Our target is the C-terminal domain of the bacterial flagellar motor switch protein FliG: MGSLDKTTESMILSSIDGIDPDVANEIRKLRFKFEDVQKIDDEGIRLILREVSSEDLLVALKTASDELKIKIFTNMSDRIANMLQEDLKLLGPTKISAVEKAQQKIVSICRHLEENGTIMIGQGEALV

We start from this 80-residue minibinder: SFFAAFEGEGAEERRRAVRRMYNGYWNAAMENEDREDLDEYIREYRRALREYIEAMERGDESADLSELERAFDRFMEAAQ

Backbone model:
Amino acid sequence: MGSLDKTTESMILSSIDGIDPDVANEIRKLRFKFEDVQKIDDEGIRLILREVSSEDLLVALKTASDELKIKIFTNMSDRIANMLQEDLKLLGPTKISAVEKAQQKIVSICRHLEENGTIMIGQGEALV
Amino acid sequence: SFFAAFEGEGAEERRRAVRRMYNGYWNAAMENEDREDLDEYIREYRRALREYIEAMERGDESADLSELERAFDRFMEAAQ
């Protein structure tokens, strides 16, 4: 399950949705990974950003996809997003373990906010 | 980089101080995002931070943390 590609995983979860959508949603929550942050709505992103330390955000973004970076930057003012981009340029070589640790802190914050009802995760993707 | 793992005892304390200042700078900038009068202070803090990071990458153990702290203090006072 952890190593399945996104298309295969989405097909499996859609099949489970047809049988028991509550189970599918619980699996989505358990499978939530750092790159899945881009699937959270804009309000949820802004709430997450209030809880994340700027250091953890900066380090976590070192290996983030362009899609995730865009999602985060569009939920900041242009001035703040420019600050973050410039600060990313200042960040020198970074151990992958430090990046992964920062990313896991962000994932933990997302799960905590979902658990207390502040944000929504585990929703299915839009069909295309 | 100042977030990368550093060696030595004094390096950890300096890294911790830089981390605290960076988080404070970021939070104050976010709370004051419409204040263009802060741009000069932000620019000065970034200059000091860049110089500190470059010194650390050269292995300069005497890197000037006090200049960074002074730039930080000026920004934080202006942002109040």

The site spans two stretches of the target, L49 to L58 and S77 to T94, mostly helical, where hydrophobic side chains such as I80, M83 and L90 sit among charged ones such as R79 and D87. All structures here are modeled, and all effects on binding are estimates that no experiment has tested. Each round mutates the incumbent, our best binder so far.

We begin with I42->F, in the binder's second helix. The starting design cannot be placed reliably on the target, so the old contacts are unknown. The variant is predicted to associate about as readily as the incumbent. Its ring lies against target R79 and M83, but we keep the starting design.

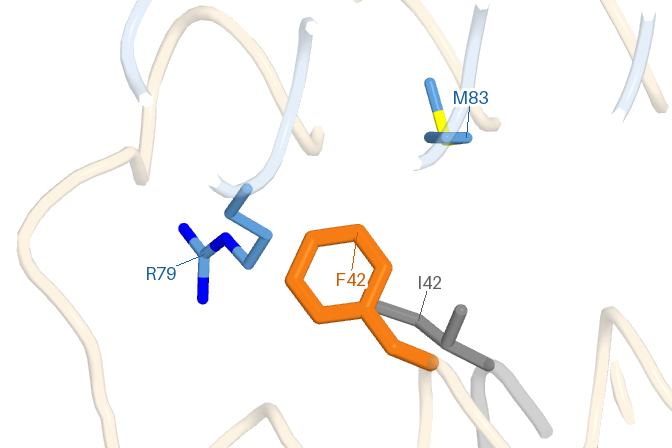
I42->F beside target R79 and M83, with the old side chain gray, the new one orange and target residues blue. Throughout, dashed lines are the polar contacts of just the one model drawn; the text follows the consensus of the predictions, so the two can differ.

Next is E57->Q, removing a charge from the same helix. This form is predicted to grip less tightly. Its placement is uncertain too, so contacts offer no explanation.

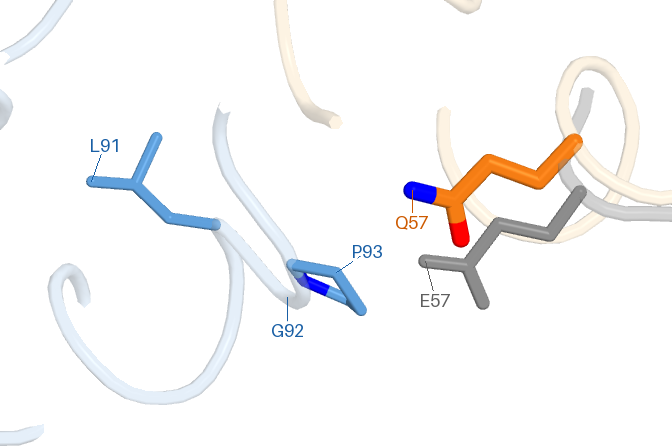
E57->Q with target L91, G92 and P93.

Round three combines F3->H and E33->L in loops, A29->F in the first helix and R46->E in the second. The computed outcome is a loss. Again there is no dependable complex, and we cannot single out a culprit.

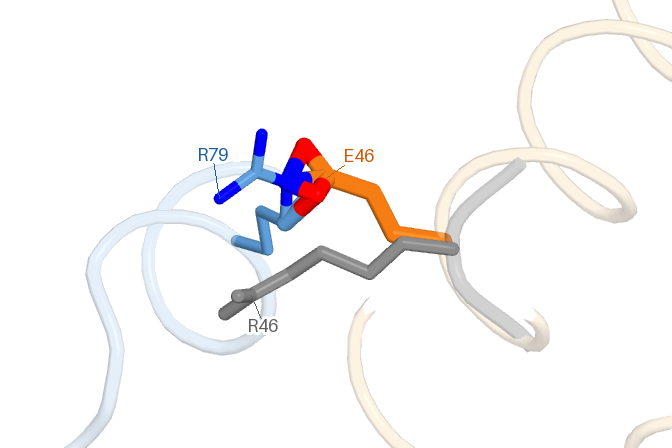
R46->E with target R79, the old binder laid onto the new pose.

Now take N23->E in the first helix, with E33->G, D34->Y and E36->D around the start of the second. Predicted binding deteriorates. The model finds no settled arrangement to tell us why.

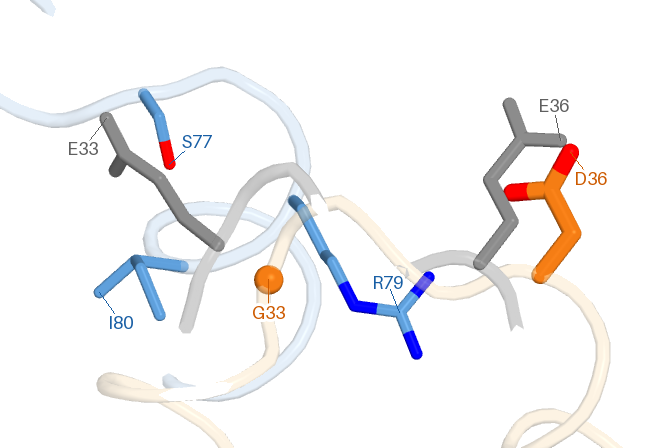
E33->G and E36->D with target S77, R79 and I80.

What about R50->Q, in the binder's second helix? Binding is expected to be comparable. The docking stays unresolved and the incumbent stays put.

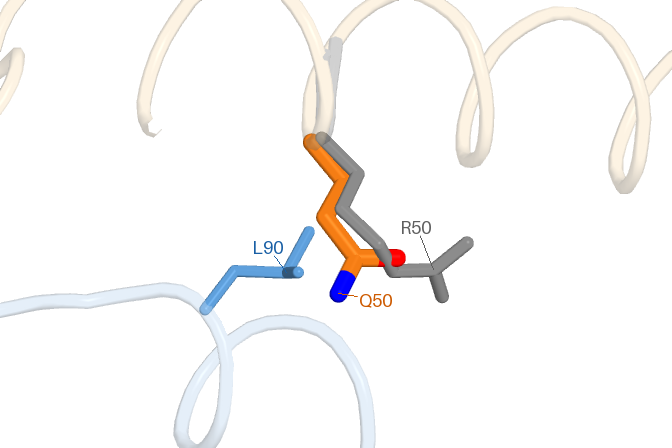
R50->Q with target L90.

Round six brings Y22->M, A29->S, E36->D and L49->Y, spread over both helices. Honestly, in the model this looks like a step backward, with no trustworthy contacts to interpret.

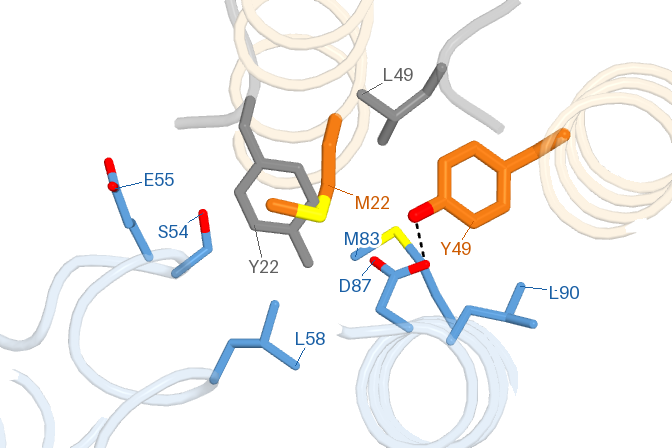
Y22->M and L49->Y with target S54, E55, L58, M83, D87 and L90.

Then we have Y25->L and I42->E, one in each helix. The variant is predicted to associate less readily. Losing an aromatic ring or a hydrophobic side chain could matter, but the geometry is too uncertain to say.

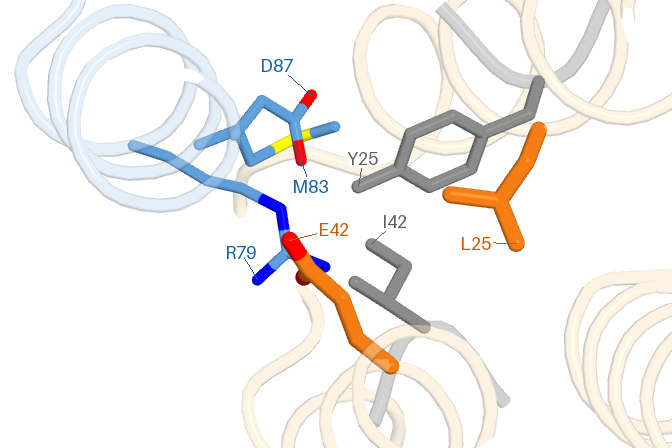
I42->E and Y25->L with target R79, M83 and D87.

Round eight pairs N23->Q with I42->F, still on the unplaced starting design. This form is predicted to grip more tightly, and becomes the incumbent. Q23 hydrogen-bonds to target S54, including its backbone, while F42 rests on target R79. Since I42->F alone was neutral, glutamine makes the difference on that background, perhaps because its extra carbon brings the amide within reach.

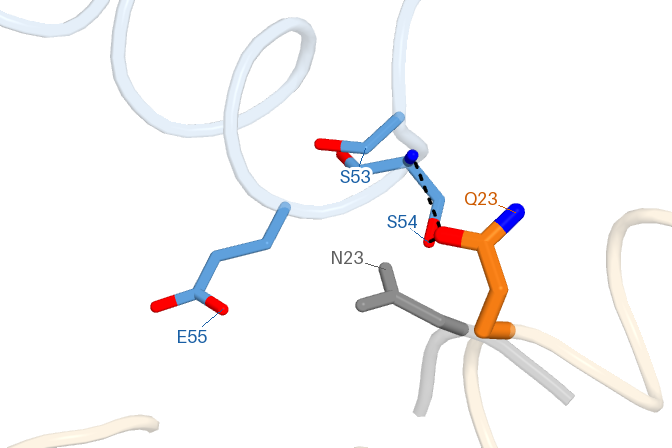
N23->Q with target S53, S54 and E55.

We move to the binder's N-terminal loop for F2->L. The phenylalanine contacts target L58 and L91, with a backbone hydrogen bond to the latter. The computed outcome is an improvement, and we keep it. L2 lies against target D87 and L90, and the backbone bond moves to L90. Binder Q23 also gains target S53. A smaller hydrophobic side chain may let the loop seat better.

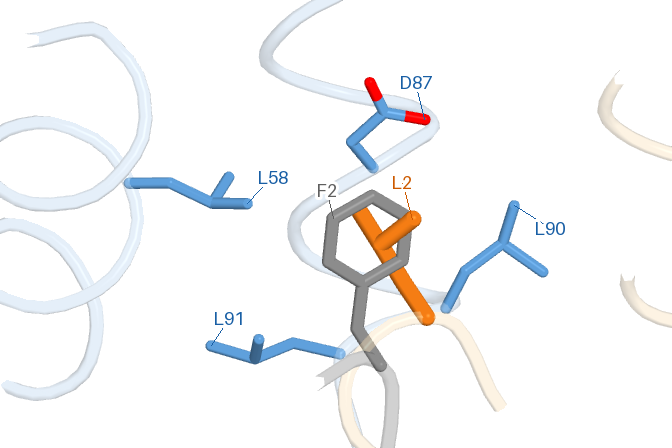
F2->L with target L58, D87, L90 and L91.

Round ten is L49->F, where the binder's second-helix leucine makes no consistent contact. Predicted binding improves greatly, giving a new incumbent. The larger ring reaches target L90, plausibly covering exposed hydrophobic surface. Binder L2 picks up target L91 but gives up its backbone bond, and binder E7 no longer sits near the like-charged target E55, so rearrangement may contribute too.

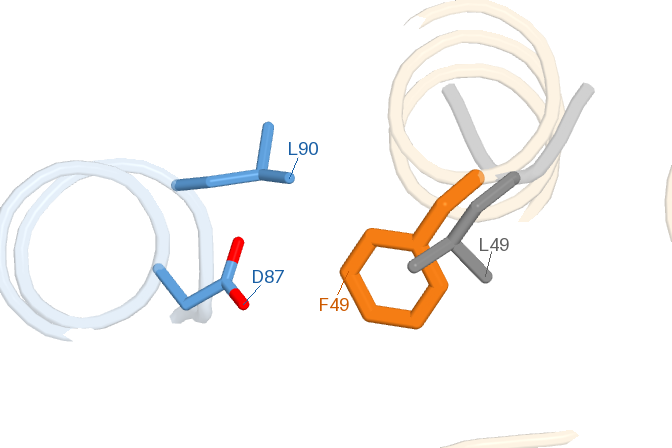
L49->F with target D87 and L90.

Now consider E9->P, Y22->Q, W26->Y and E57->Q. E9, in a loop, has no regular partner. In the first helix, Y22 lies against target S54, L58, M83 and D87, hydrogen-bonding to the last, and W26 contacts target S54, L57, I80, M83 and L84. E57 only grazes target G92.

Binding is expected to be better, and all four go forward. P9 stays off the interface, and Q22 keeps the bond to target D87. Y26 retains target S54, L57 and I80 and adds a hydrogen bond to the backbone of target L49. Q57 bonds to the backbone of target L90. Binder Y25 and A29 now meet target R79, and M30 meets target L49. Slimmer side chains may let the helix settle, though no single mutation can claim the credit. Remember that E57->Q alone fared worse on the starting design.

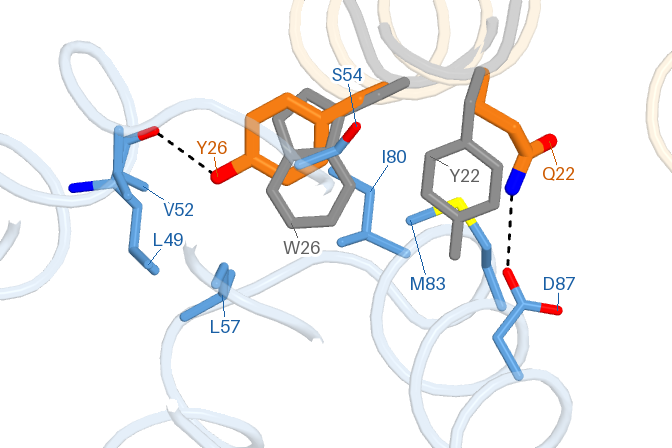
W26->Y and Y22->Q with target L49, V52, S54, L57, I80, M83 and D87.

Round twelve makes S1->I, Y25->E, E33->Y and F49->R. S1 brushes target L91, P93 and T94, Y25 lies on target R79 and M83, E33 contacts target S77, and F49 now only skims target D87 and L90. Honestly, the prediction looks like a big step backward, and the binder can no longer be placed reliably. Trading two aromatic rings for charges is a plausible cause, but the effects are entangled.

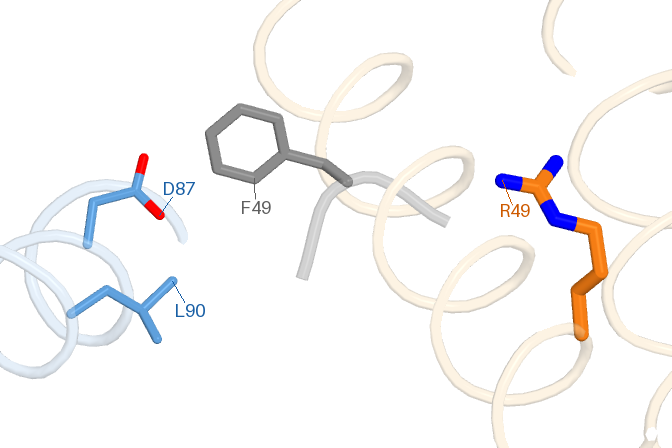
F49->R with target D87 and L90, the variant laid onto the earlier design's pose.

Here is Y25->E by itself, replacing the ring against target R79 and M83. The variant is predicted to associate far less readily, again without a dependable placement. You might expect glutamate to suit an arginine, but this spot seems to need a broad surface against methionine and the arginine's carbon chain. This mutation alone could account for the previous round.

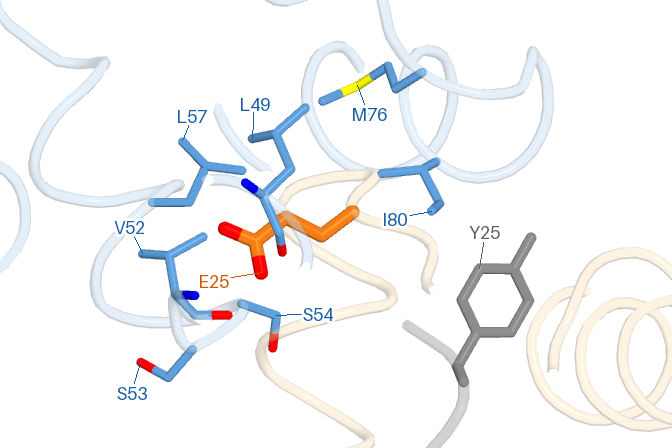
Y25->E with target L49, V52, S53, S54, L57, M76 and I80, the variant laid onto the earlier design's pose.

Next is L38->R, where the second-helix leucine just brushes target R79. This form is predicted to grip less tightly. The arginine's contact is equally slight, while binder Y25 loses target R79, E33 loses target S77 and L2 loses target D87. A positive charge beside R79 may unsettle the neighborhood.

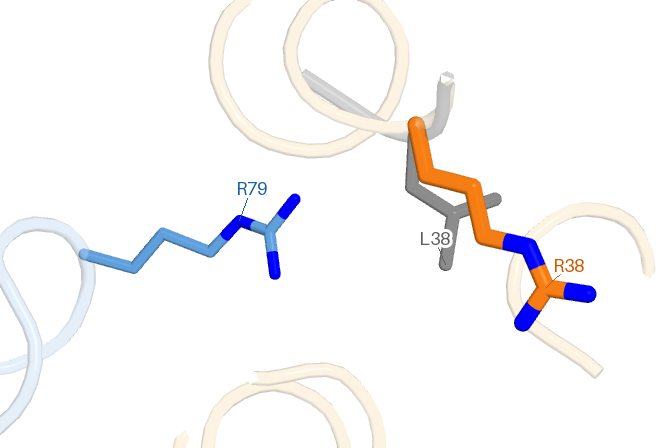
L38->R with target R79.

Round fifteen couples R35->M with F42->Y. R35, in the loop between the helices, hydrogen-bonds through its backbone to target R79, which F42 also touches. The computed outcome is a loss. Both interactions survive, but binder Y25 and A29 lose R79. Either mutation might have shifted that arginine.

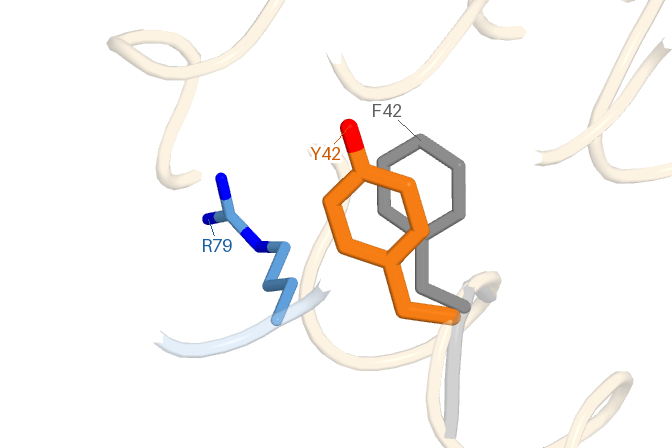
F42->Y with target R79.

Now we try M30->A, D39->L, F42->L and I53->V. M30 contacts target L49, R50 and I80, D39 forms a salt bridge with target R79, F42 lies against that arginine, and I53 grazes target L90. Predicted binding deteriorates sharply. A30 keeps only target I80, L39 cannot make the salt bridge, L42 still meets target R79, and V53 rests on target L90. Binder Y26 switches its hydrogen bonding to the backbone of target M83 and L84, and Y25 loses R79. Any of these changes could contribute.

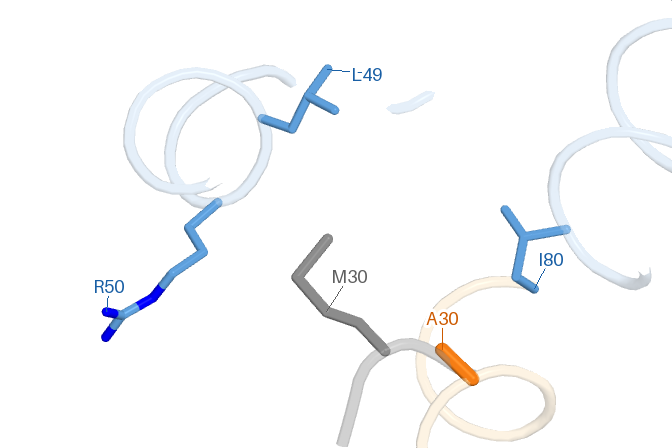
M30->A with target L49, R50 and I80.

Take F42->L alone, removing the ring beside target R79. Binding is expected to be much poorer, so this mutation could explain much of the previous result. Leucine still touches R79, but binder Y25 loses it, and binder L2 slides from target D87 and L90 to E55 and V59. A flat ring probably supports the arginine in a way a branched side chain cannot.

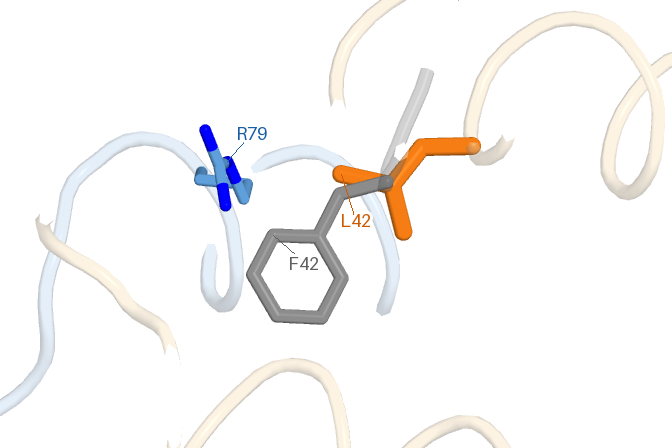
F42->L with target R79.

That leaves the round-eleven design as our best, confidently placed and predicted to bind far better than the start. It carries F2->L, E9->P, Y22->Q, N23->Q, W26->Y, I42->F, L49->F and E57->Q: SLFAAFEGPGAEERRRAVRRMQQGYYNAAMENEDREDLDEYFREYRRAFREYIEAMQRGDESADLSELERAFDRFMEAAQ

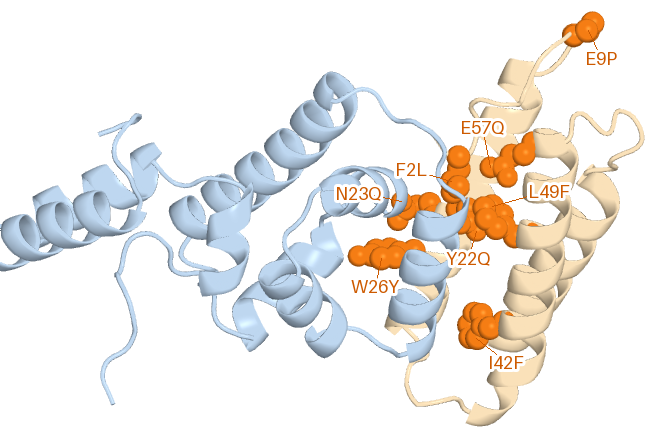
The final complex, target pale blue and binder pale orange, with side chains that differ from the start as orange spheres.

So what does this target want? The predictions favor surrounding its R79 with tyrosine at binder position 25 and phenylalanine at 42, alongside D39's salt bridge and backbone hydrogen bonds from the binder's connecting loop. They favor leucine at binder position 2 and phenylalanine at 49, near target L90, although that ring's final contact is light, and glutamine at 23 to reach target S54.

Other features were never tested singly in this complex. Binder Y26 and M30 cover the hydrophobic patch around target I80, while Q22 and Q57 supply hydrogen bonds. Binder R19 pairs with target E55, E31 with target R50, and R46 with target E86 and D87.

Above all, the predictions argue against disturbing the surroundings of target R79: avoid glutamate at binder position 25, leucine at 42 and arginine at 38.